A tryptophan flanked by a tyrosine and a phenylalanine sits on a loop of spermidine N(1)-acetyltransferase, an enzyme that acetylates polyamines. This enzyme is our target, and the binder is an 83-residue miniprotein. Every statement about binding here comes from a computed assessment of a modelled interface, so neither structures nor outcomes are measured.

The target sequence: MSQELKLRPLEREDLKFVHELNNNAHIMSYWFEEPYEAFVELQDLYDKHIHDQSERRFIVEKDNEMVGLVELVEIDYIHRRTEFQIIIDPNYQGYGYAAEATRLAMDYAFSVLNMHKIYLVVDKENEKAVHVYKKVGFMVEGELLDEFFVDGNYHNAIRMCMFQKQYFENK

The starting binder: MVLREPPKYFEGEKGDYALEFVRQDGDVFVFHVYYDGRVREVIFERIDGRFKAYNYADLPEDVKYELFKLARRIIRRAYGNNI

The two are predicted to dock like this:
Amino acid sequence: MSQELKLRPLEREDLKFVHELNNNAHIMSYWFEEPYEAFVELQDLYDKHIHDQSERRFIVEKDNEMVGLVELVEIDYIHRRTEFQIIIDPNYQGYGYAAEATRLAMDYAFSVLNMHKIYLVVDKENEKAVHVYKKVGFMVEGELLDEFFVDGNYHNAIRMCMFQKQYFENK
Amino acid sequence: MVLREPPKYFEGEKGDYALEFVRQDGDVFVFHVYYDGRVREVIFERIDGRFKAYNYADLPEDVKYELFKLARRIIRRAYGNNI
């Protein structure tokens, strides 16, 4: 019984988990000048953020364990496009959760938000992630030169996308 | 063809402004905030797996909100996709 990988909306109580995911949403963390003021500012930013219809954030759950974070950002309701972003907790990588979470996010974006186009940006040399995105049905639409600086070298990024019609025809 | 994101323009509560991701240099991400006829450089630096931002605190609240949204999106592209 495949269970219970699901996306649930990010809640205030999840901010600690989000903070602990490496290289992710901790831009809103308590790095501000003082811990108490940073915490209050983080709460205020979160409260403002939940009313911002240009972004949706979800905790990826498996068997009631928080295993990752999915975001739809830059949601444009006029042009009907959005950017997809994901992080899976390193302890939960290698179980196929990324592909499944990506499919759930695409279903939400195309079915609930009625998006026309979903896109992402990924390091071209991140072959594992590129493979997963192609398997889900993303196609390469462009290349960004010297977009990432990793281990002393610039890497190109690729921009990948998927369209609503393609998604429903292949479902 | 190389695509770079152009500056994003806003009608702010205390005046119009624009935000631009300029570059990444290792664990440092550089942004420009165009506000009140000036350009301000705001830097996000990764230290011990966390980000610290500099030179932003006295910006209007709506400007800070949009700046942090932009920074998170750009940084997530760089450090996300670990799947």
């Amino acid at each position: 019984m495949s269970q219970e990988l699901k996306l649930r909306p990010l809640e205030r109580e999840d901010l600690k988990f989000v903070h602990e995911l490496n290289n992710n949403a901790h831009i809103m963390s308590y790095w501000f000048e003082e811990p108490y003021e940073a915490f209050v500012e983080l709460q205020d930013l979160y409260d403002k953020h939940i009313h911002d219809q240009s972004e949706r954030r979800f905790i990826v759950e498996k068997d009631n364990e928080m295993v990752g974070l999915v975001e739809l950002v830059e949601i444009d309701y006029i042009h009907r496009r959005t950017e997809f972003q994901i992080i899976i907790d390193p302890n939960y990588q290698g179980y196929g959760y990324a592909a499944e979470a990506t499919r759930l996010a695409m279903d939400y974006a195309f079915s609930v938000l009625n998006m026309h186009k979903i896109y992402l940006v990924v390091d071209k040399e991140n072959e594992k992630a590129v493979h997963v995105y192609k398997k889900v049905g993303f196609m390469v639409e462009g290349e960004l030169l010297d977009e990432f600086f990793v281990d002393g070298n610039y890497h190109n990024a690729i921009r990948m996308c998927m369209f609503q019609k393609q998604y429903f025809e292949n479902k | 063809m190389v695509l770079r994101e152009p500056p994003k323009y806003f009608e702010g509560e205390k005046g119009d402004y624009a935000l631009e991701f300029v570059r990444q240099d290792g664990d440092v991400f550089v942004f420009h905030v165009y506000y009140d006829g000036r350009v301000r450089e705001v830097i996000f630096e990764r230290i011990d797996g966390r980000f610290k931002a500099y030179n932003y605190a006295d910006l209007p609240e709506d400007v800070k909100y949009e700046l942090f949204k932009l920074a998170r999106r750009i940084i997530r592209r760089a450090y996300g996709n670990n799947i």

That tryptophan is the target's Trp31. The binder lays a helix across the site, meeting the target's acidic Asp52, Glu71, Glu74 and Glu83, and its C-terminal tail reaches Ile86, Ile88 and Tyr133. Each variant is compared with the working design, the best one so far.

What happens with M1I, at a terminal binder methionine that only grazes the target's Glu143?

Prediction: binding is diminished. The model cannot place this variant on the target with confidence. So faint an original contact does not explain the loss, and Met1 stays.

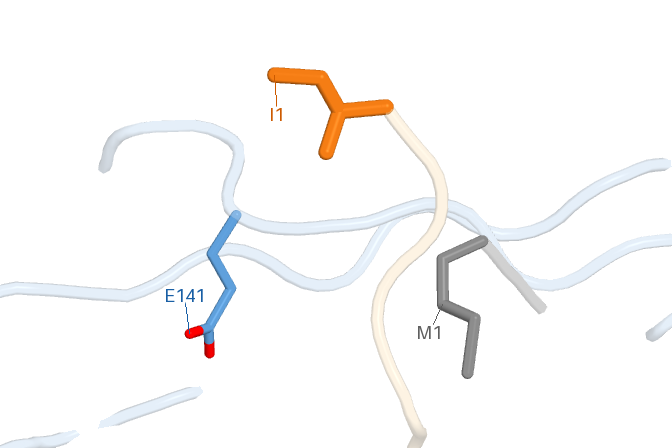
M1I near the target's Glu141, with the variant laid onto the earlier pose; in the close-ups the old side chain is gray, the new one orange and target residues blue. These views use one predicted model apiece and draw its polar contacts as dashes; the text goes by what most predictions agree on, which may be fewer bonds.

What about G49I with R72M? The binder's loop residue Gly49 has no steady partner. Its helical Arg72 rests against the target's Ile27 and forms salt bridges with Glu55 and Glu71, close to the positive Arg57.

Prediction: binding is essentially unchanged, and neither replacement is kept. Ile49 brushes the target's Asn23, while Met72 makes no lasting contact. Relief from repulsion by Arg57 may offset the lost salt bridges.

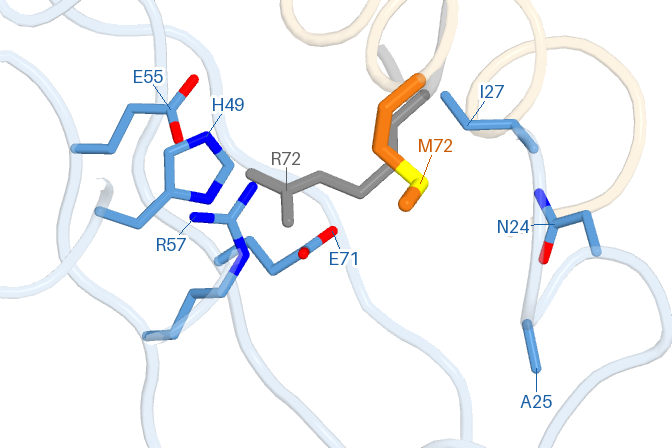
R72M with target residues including Ile27, Glu55, Arg57 and Glu71.

How does the binder respond to R77E and N81T? Its helical Arg77 pairs with the target's Glu83 and lies against Val121 and Phe148. Its tail residue Asn81 hydrogen-bonds with the target's Ile86, Val121, Asn126 and Tyr133.

Prediction: the pair greatly diminishes binding and is dropped. No reliable pose emerges. A glutamate would probably repel the target's Glu83, and threonine may be too short for asparagine's hydrogen bonds, but the two effects cannot be separated.

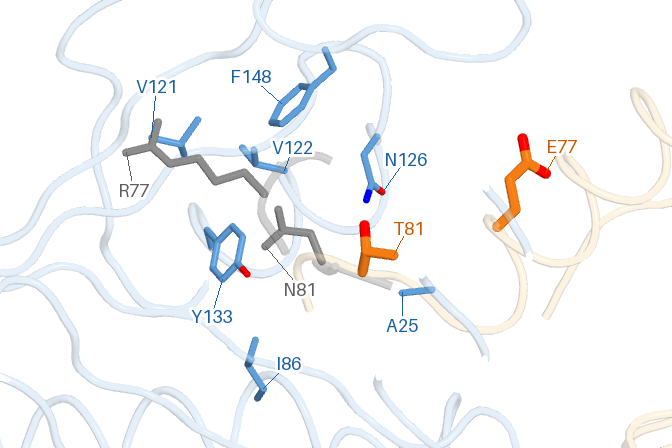
N81T and R77E with target residues including Ile86, Val121, Asn126, Tyr133 and Phe148.

What follows from F51W and A78R? The binder's Phe51, on a strand, touches the target's Trp31, and its Ala78, on the helix, touches Phe148.

Prediction: binding gets a large boost, and this becomes the working design. Trp51 settles against the target's Met28 and Phe32. Arg78 lies along Phe148 and Val150 and hydrogen-bonds to the backbone of Phe149. The binder's Gly26, Asp27 and Phe44 also gain contacts, though its Arg4 loses a salt bridge. Both larger side chains plausibly cover more nonpolar surface, and neither can take sole credit.

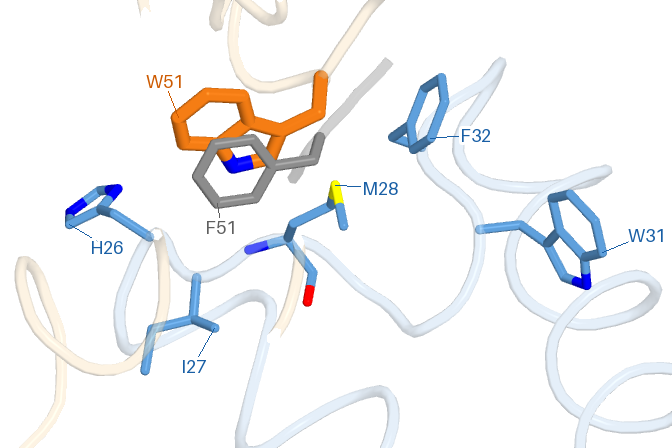
F51W with the target's His26, Ile27, Met28, Trp31 and Phe32.

Where do M1Y and G80F lead? The binder's Met1 still skims the target's Glu143, and Gly80, just past the helix, lightly touches the target's Ile27, Ile86, Ile87 and Asn126.

Prediction: binding is sharply diminished, so both are discarded. Tyr1 remains peripheral. Phe80 presses into the target's Leu69, Gln85, Ile86 and Ile87, while the binder's Arg76 loses its packing against Glu71 and Gln85. The ring may crowd its neighbors where the chain needs a small, flexible residue.

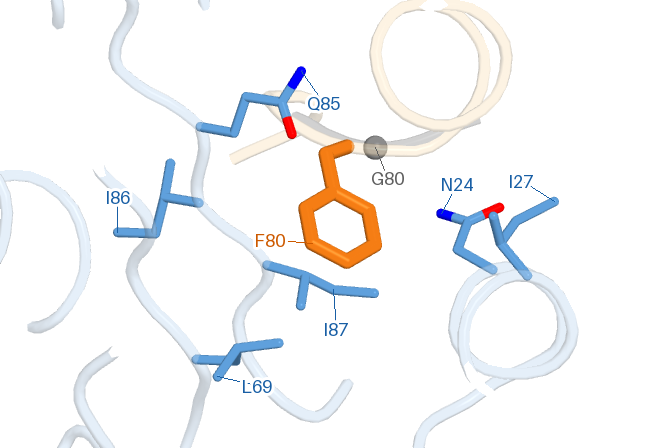
G80F with target residues including Leu69, Gln85, Ile86 and Ile87.

What does F21Y do, adding a hydroxyl to a binder strand residue in faint contact with the target's Glu147?

Prediction: the replacement boosts binding and joins the working design. Tyr21 is still only in faint contact with Glu147, and the binder's Leu3 now reaches the target's Gly142. The gain belongs to this replacement, but the contacts offer little explanation.

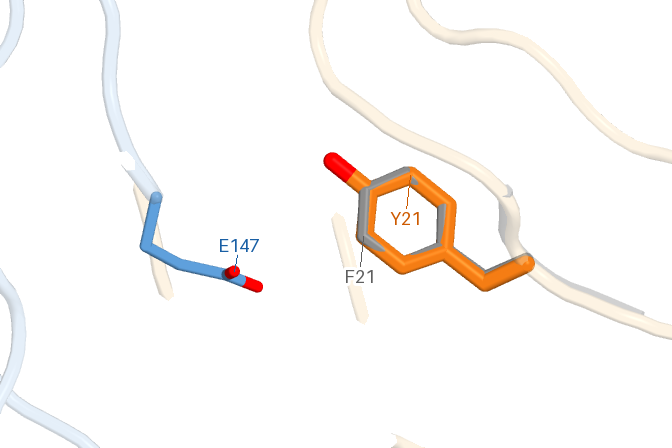
F21Y beside the target's Glu147.

How do R78H and N81T fare together? The binder's Arg78 engages the target's Phe148, Phe149 and Val150, and its Asn81 holds the hydrogen bonds around Val121 and Tyr133.

Prediction: they diminish binding severely and are not kept. His78 retains only Phe148, and Thr81 loses the hydrogen bonds, merely brushing its neighbors. Both variants containing N81T suffer large predicted losses, which suggests that the asparagine matters, although it is never replaced alone.

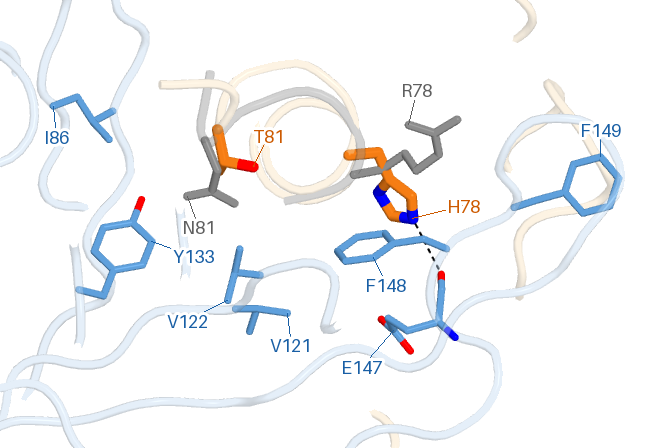
N81T and R78H with target residues including Val121, Tyr133, Phe148 and Phe149.

What comes of Y65H and I75Y, both on the binder's helix? Tyr65 leans on the target's Lys48 and His49 and hydrogen-bonds to Asp52, while Ile75 contacts Met28.

Prediction: diminished binding leaves the working design as it is. His65 hardly reaches Asp52, and Tyr75 finds no stable partner. Histidine may be too short for one site, and tyrosine the wrong shape for the other.

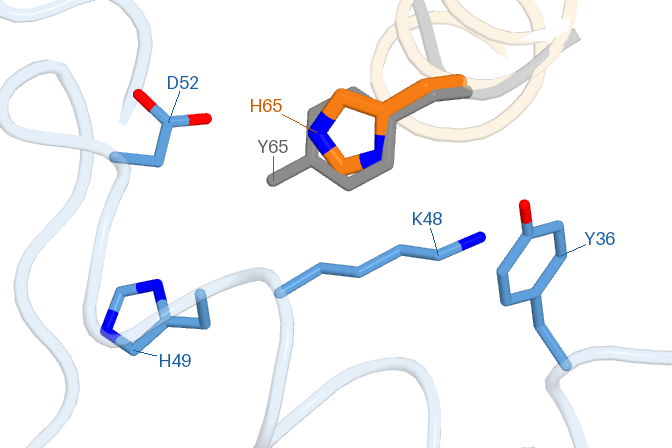
Y65H with the target's Tyr36, Lys48, His49 and Asp52.

What should we expect from R72A and G80V? The binder's Arg72 now lies against the target's Tyr30, still near Arg57, and its Gly80 skims Ile27, Ile86 and Ile87.

Prediction: binding is greatly diminished, and the pair is set aside. Ala72 touches the target's Met28 and Tyr30, and Val80 meets Gln85 and Ile87. Since an earlier variant gave up Arg72 with little change, and both variants that enlarge Gly80 fare badly, the glycine replacement is the likelier cause.

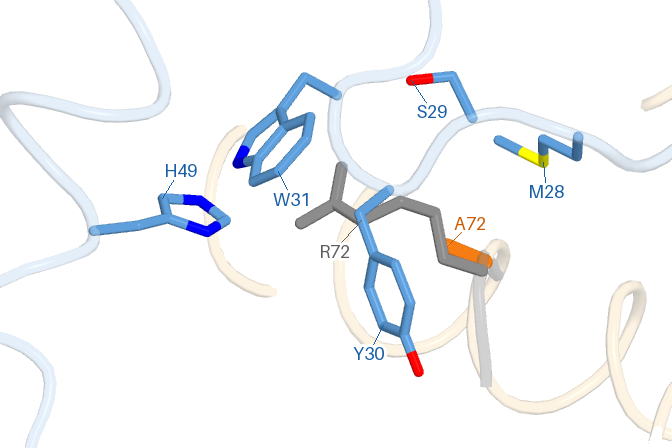
R72A with target residues including Met28, Tyr30 and Trp31.

What is the effect of Y79F with I83V? The binder's helical Tyr79 rests on the target's His26 and Ile27. Its terminal Ile83 nestles among the target's Ile86, Ile88, Ala98, Ala129, Val132 and Tyr133.

Prediction: binding holds about level, and neither is adopted. Phe79 keeps the same partners, so the hydroxyl seems dispensable. Val83 loses both isoleucines and Tyr133 but keeps the rest and adds Lys128, suggesting that this pocket accepts a smaller branched side chain.

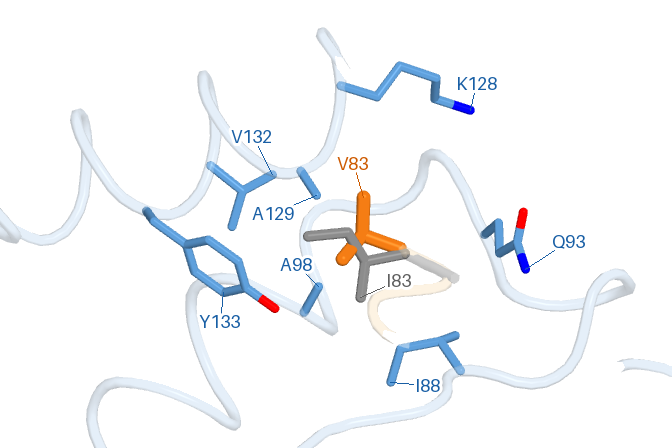
I83V with target residues including Ile88, Ala98, Ala129, Val132 and Tyr133.

How about R50H and A71Q? The binder's Arg50, on a strand, now forms a salt bridge with the target's Glu34, and its helical Ala71 grazes Met28.

Prediction: this variant diminishes binding and goes no further. His50 only brushes the target's Trp31, Gln71 has no consistent contact, and the binder's Phe44 leaves Met28. The lost charge pair may contribute, as may a larger polar residue near Met28.

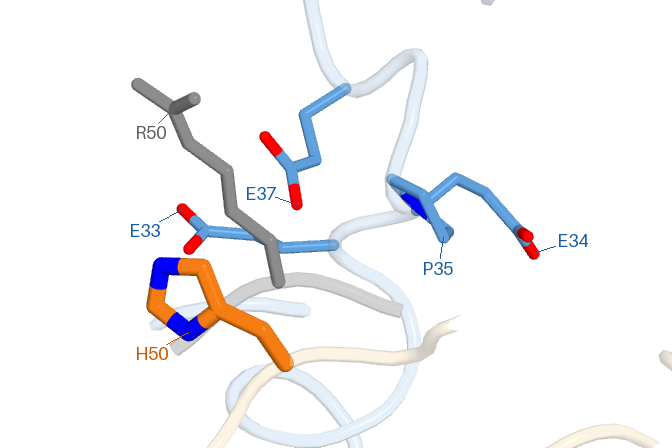
R50H with the target's Glu33, Glu34, Pro35 and Glu37.

What happens under D25N and F68L? The binder's strand residue Asp25 lightly touches the target's Tyr154, and its helical Phe68 sits against Phe32.

Prediction: binding is diminished, so the working design stands. Asn25 grazes the target's Phe149, and Leu68 shifts to Trp31. The binder's Gln24 and Gly26 lose contacts with Phe148 and Tyr154. Either that loosening or the missing aromatic ring could be responsible.

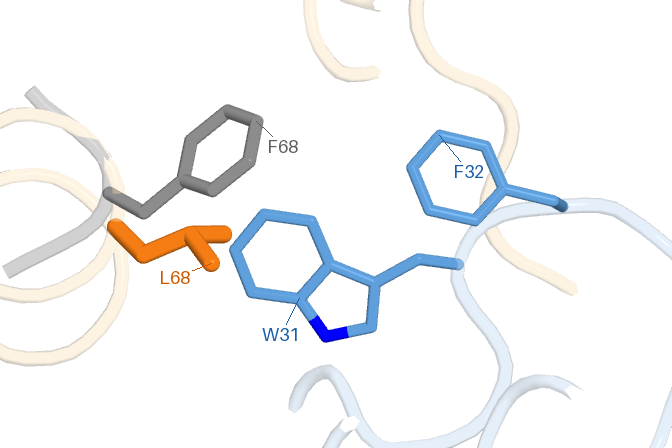
F68L with the target's Trp31 and Phe32.

What do L3E and R76M bring? The binder's Leu3, near its N terminus, contacts the target's Gly142, Leu144 and Arg159. Its helical Arg76 pairs with the target's Glu71, hydrogen-bonds to Asn22 and lies against Ile27 and Gln85.

Prediction: together they boost binding, and both enter the working design. Glu3 scarcely touches Leu144. Met76 gives up the salt bridge and hydrogen bond, keeps Ile27 and Gln85, and adds Ile87. The binder's Phe68, Arg72 and Ile75 gain contacts at the target's Ile27 and Met28. A flexible nonpolar chain may suit the space between the isoleucines, though L3E could share the credit.

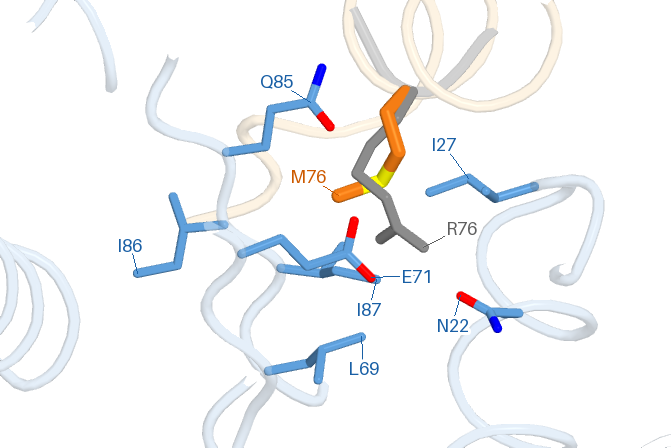
R76M with target residues including Asn22, Ile27, Glu71, Gln85 and Ile87.

Where do W51N and R77I take us? The binder's Trp51 covers the target's Met28 and hydrogen-bonds to the backbone of His26. Its Arg77 still pairs with Glu83 and touches Val121 and Phe148, near the positive Arg159.

Prediction: binding is heavily diminished, and both are rejected. The modelled pose becomes uncertain, as it did when Arg77 was replaced before. Losing that salt bridge is a plausible cause, and so is losing the tryptophan's broad surface.

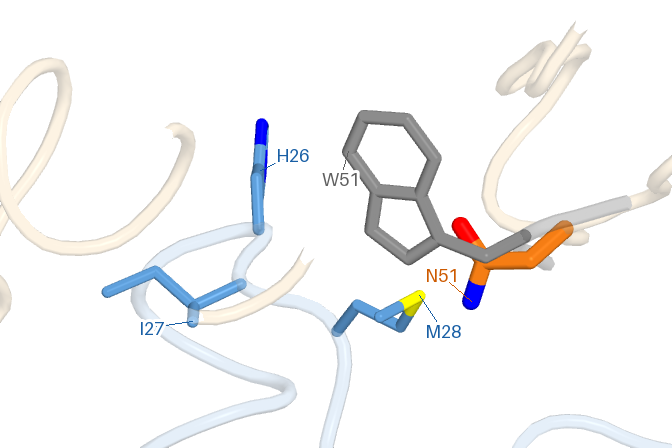
W51N with the target's His26, Ile27 and Met28, the variant laid onto the earlier pose.

What about two amide-to-acid replacements, Q24E and N82D? The binder's strand residue Gln24 contacts the target's Phe148 and Phe149, bonding to the latter's backbone. Its tail residue Asn82 makes backbone hydrogen bonds with Ile88 and Gln93.

Prediction: the pair diminishes binding and is left behind. Asp82 keeps its bonds and adds another to Gln93. Glu24 keeps Phe149 but loses Phe148, and the binder's Gly26 and Asp27 lose their contacts. A negative charge may sit poorly beside this aromatic strand.

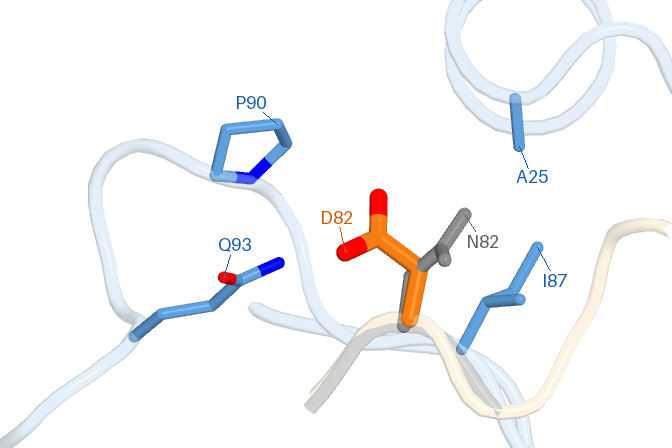
N82D with the target's Ala25, Ile87, Pro90 and Gln93.

How does the helix take M76F and R78A? The binder's Met76 touches the target's Ile27, Gln85 and Ile87, and its Arg78 spans Phe148 to Val150.

Prediction: binding is diminished, and methionine and arginine stay. Phe76 adds the target's Glu71 and Ile86, but Ala78 keeps only Phe148, and the binder's Tyr79 slips off Ile27. The loss is consistent with a useful role for Arg78, although crowding by Phe76 could also contribute.

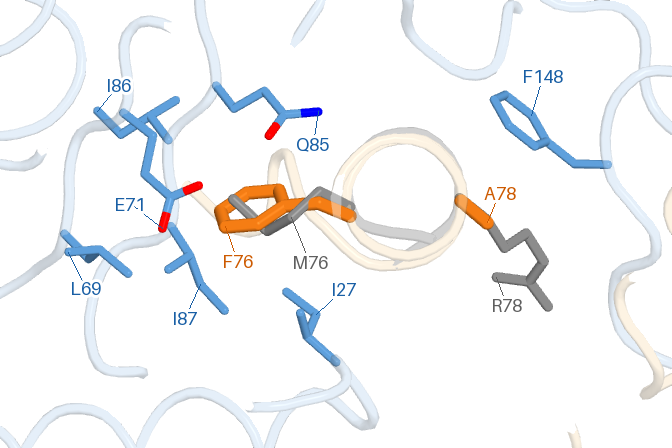
M76F and R78A with target residues including Ile27, Glu71, Gln85, Ile87 and Phe148.

What does F44W do to a binder strand residue resting on the target's Met28?

Prediction: binding stays much the same, and Phe44 is retained. Trp44 keeps Met28 and also reaches the target's Phe32. Apparently there is room for the larger ring, but little to gain from it.

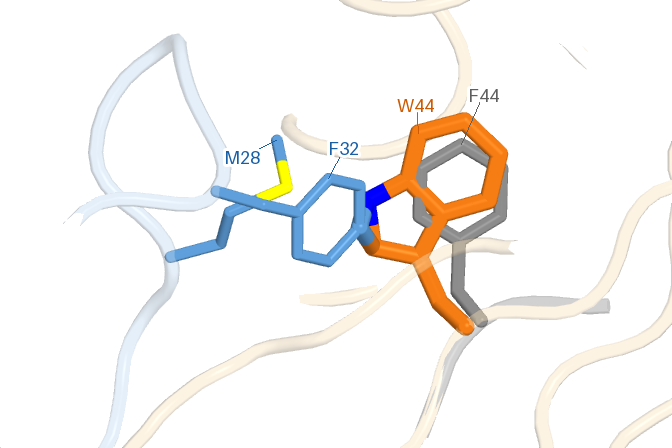
F44W with the target's Met28 and Phe32.

The best design carries L3E, F21Y, F51W, R76M and A78R. Its modelled interface is confident, and it is predicted to bind far more strongly than the starting binder.

Its sequence: MVEREPPKYFEGEKGDYALEYVRQDGDVFVFHVYYDGRVREVIFERIDGRWKAYNYADLPEDVKYELFKLARRIIMRRYGNNI

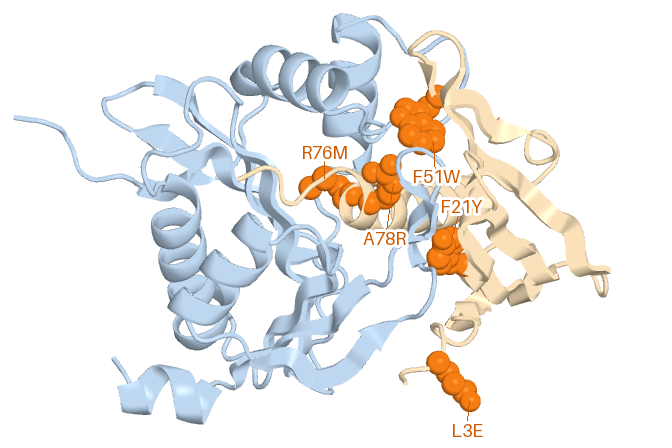
The whole final complex, with the target pale blue, the binder pale orange and side chains that differ from the start as orange spheres.

So what does this target want? The predictions favor nonpolar cover for its Ile27 and Met28, supplied by the binder's Trp51, Phe44, Phe68, Ile75 and Met76. They favor long positive side chains at binder positions 77 and 78, with Arg77 pairing with the target's Glu83 and Arg78 lying along Phe148 to Val150. The binder's Tyr65, Lys69 and Arg73 meet the target's acidic Asp52, Glu74 and Glu83, and tyrosine is preferred at binder position 21 for reasons that remain unclear. In the binder's tail, the preference is for glycine at 80, a hydrogen-bonding asparagine at 81 and a branched nonpolar residue at 83.

The predictions argue against bulk at binder position 80, shorter side chains at 78 and 81, loss of the charge at 77, and isoleucine at position 1. Most of these lessons come from paired replacements, so they remain inferences about the individual positions.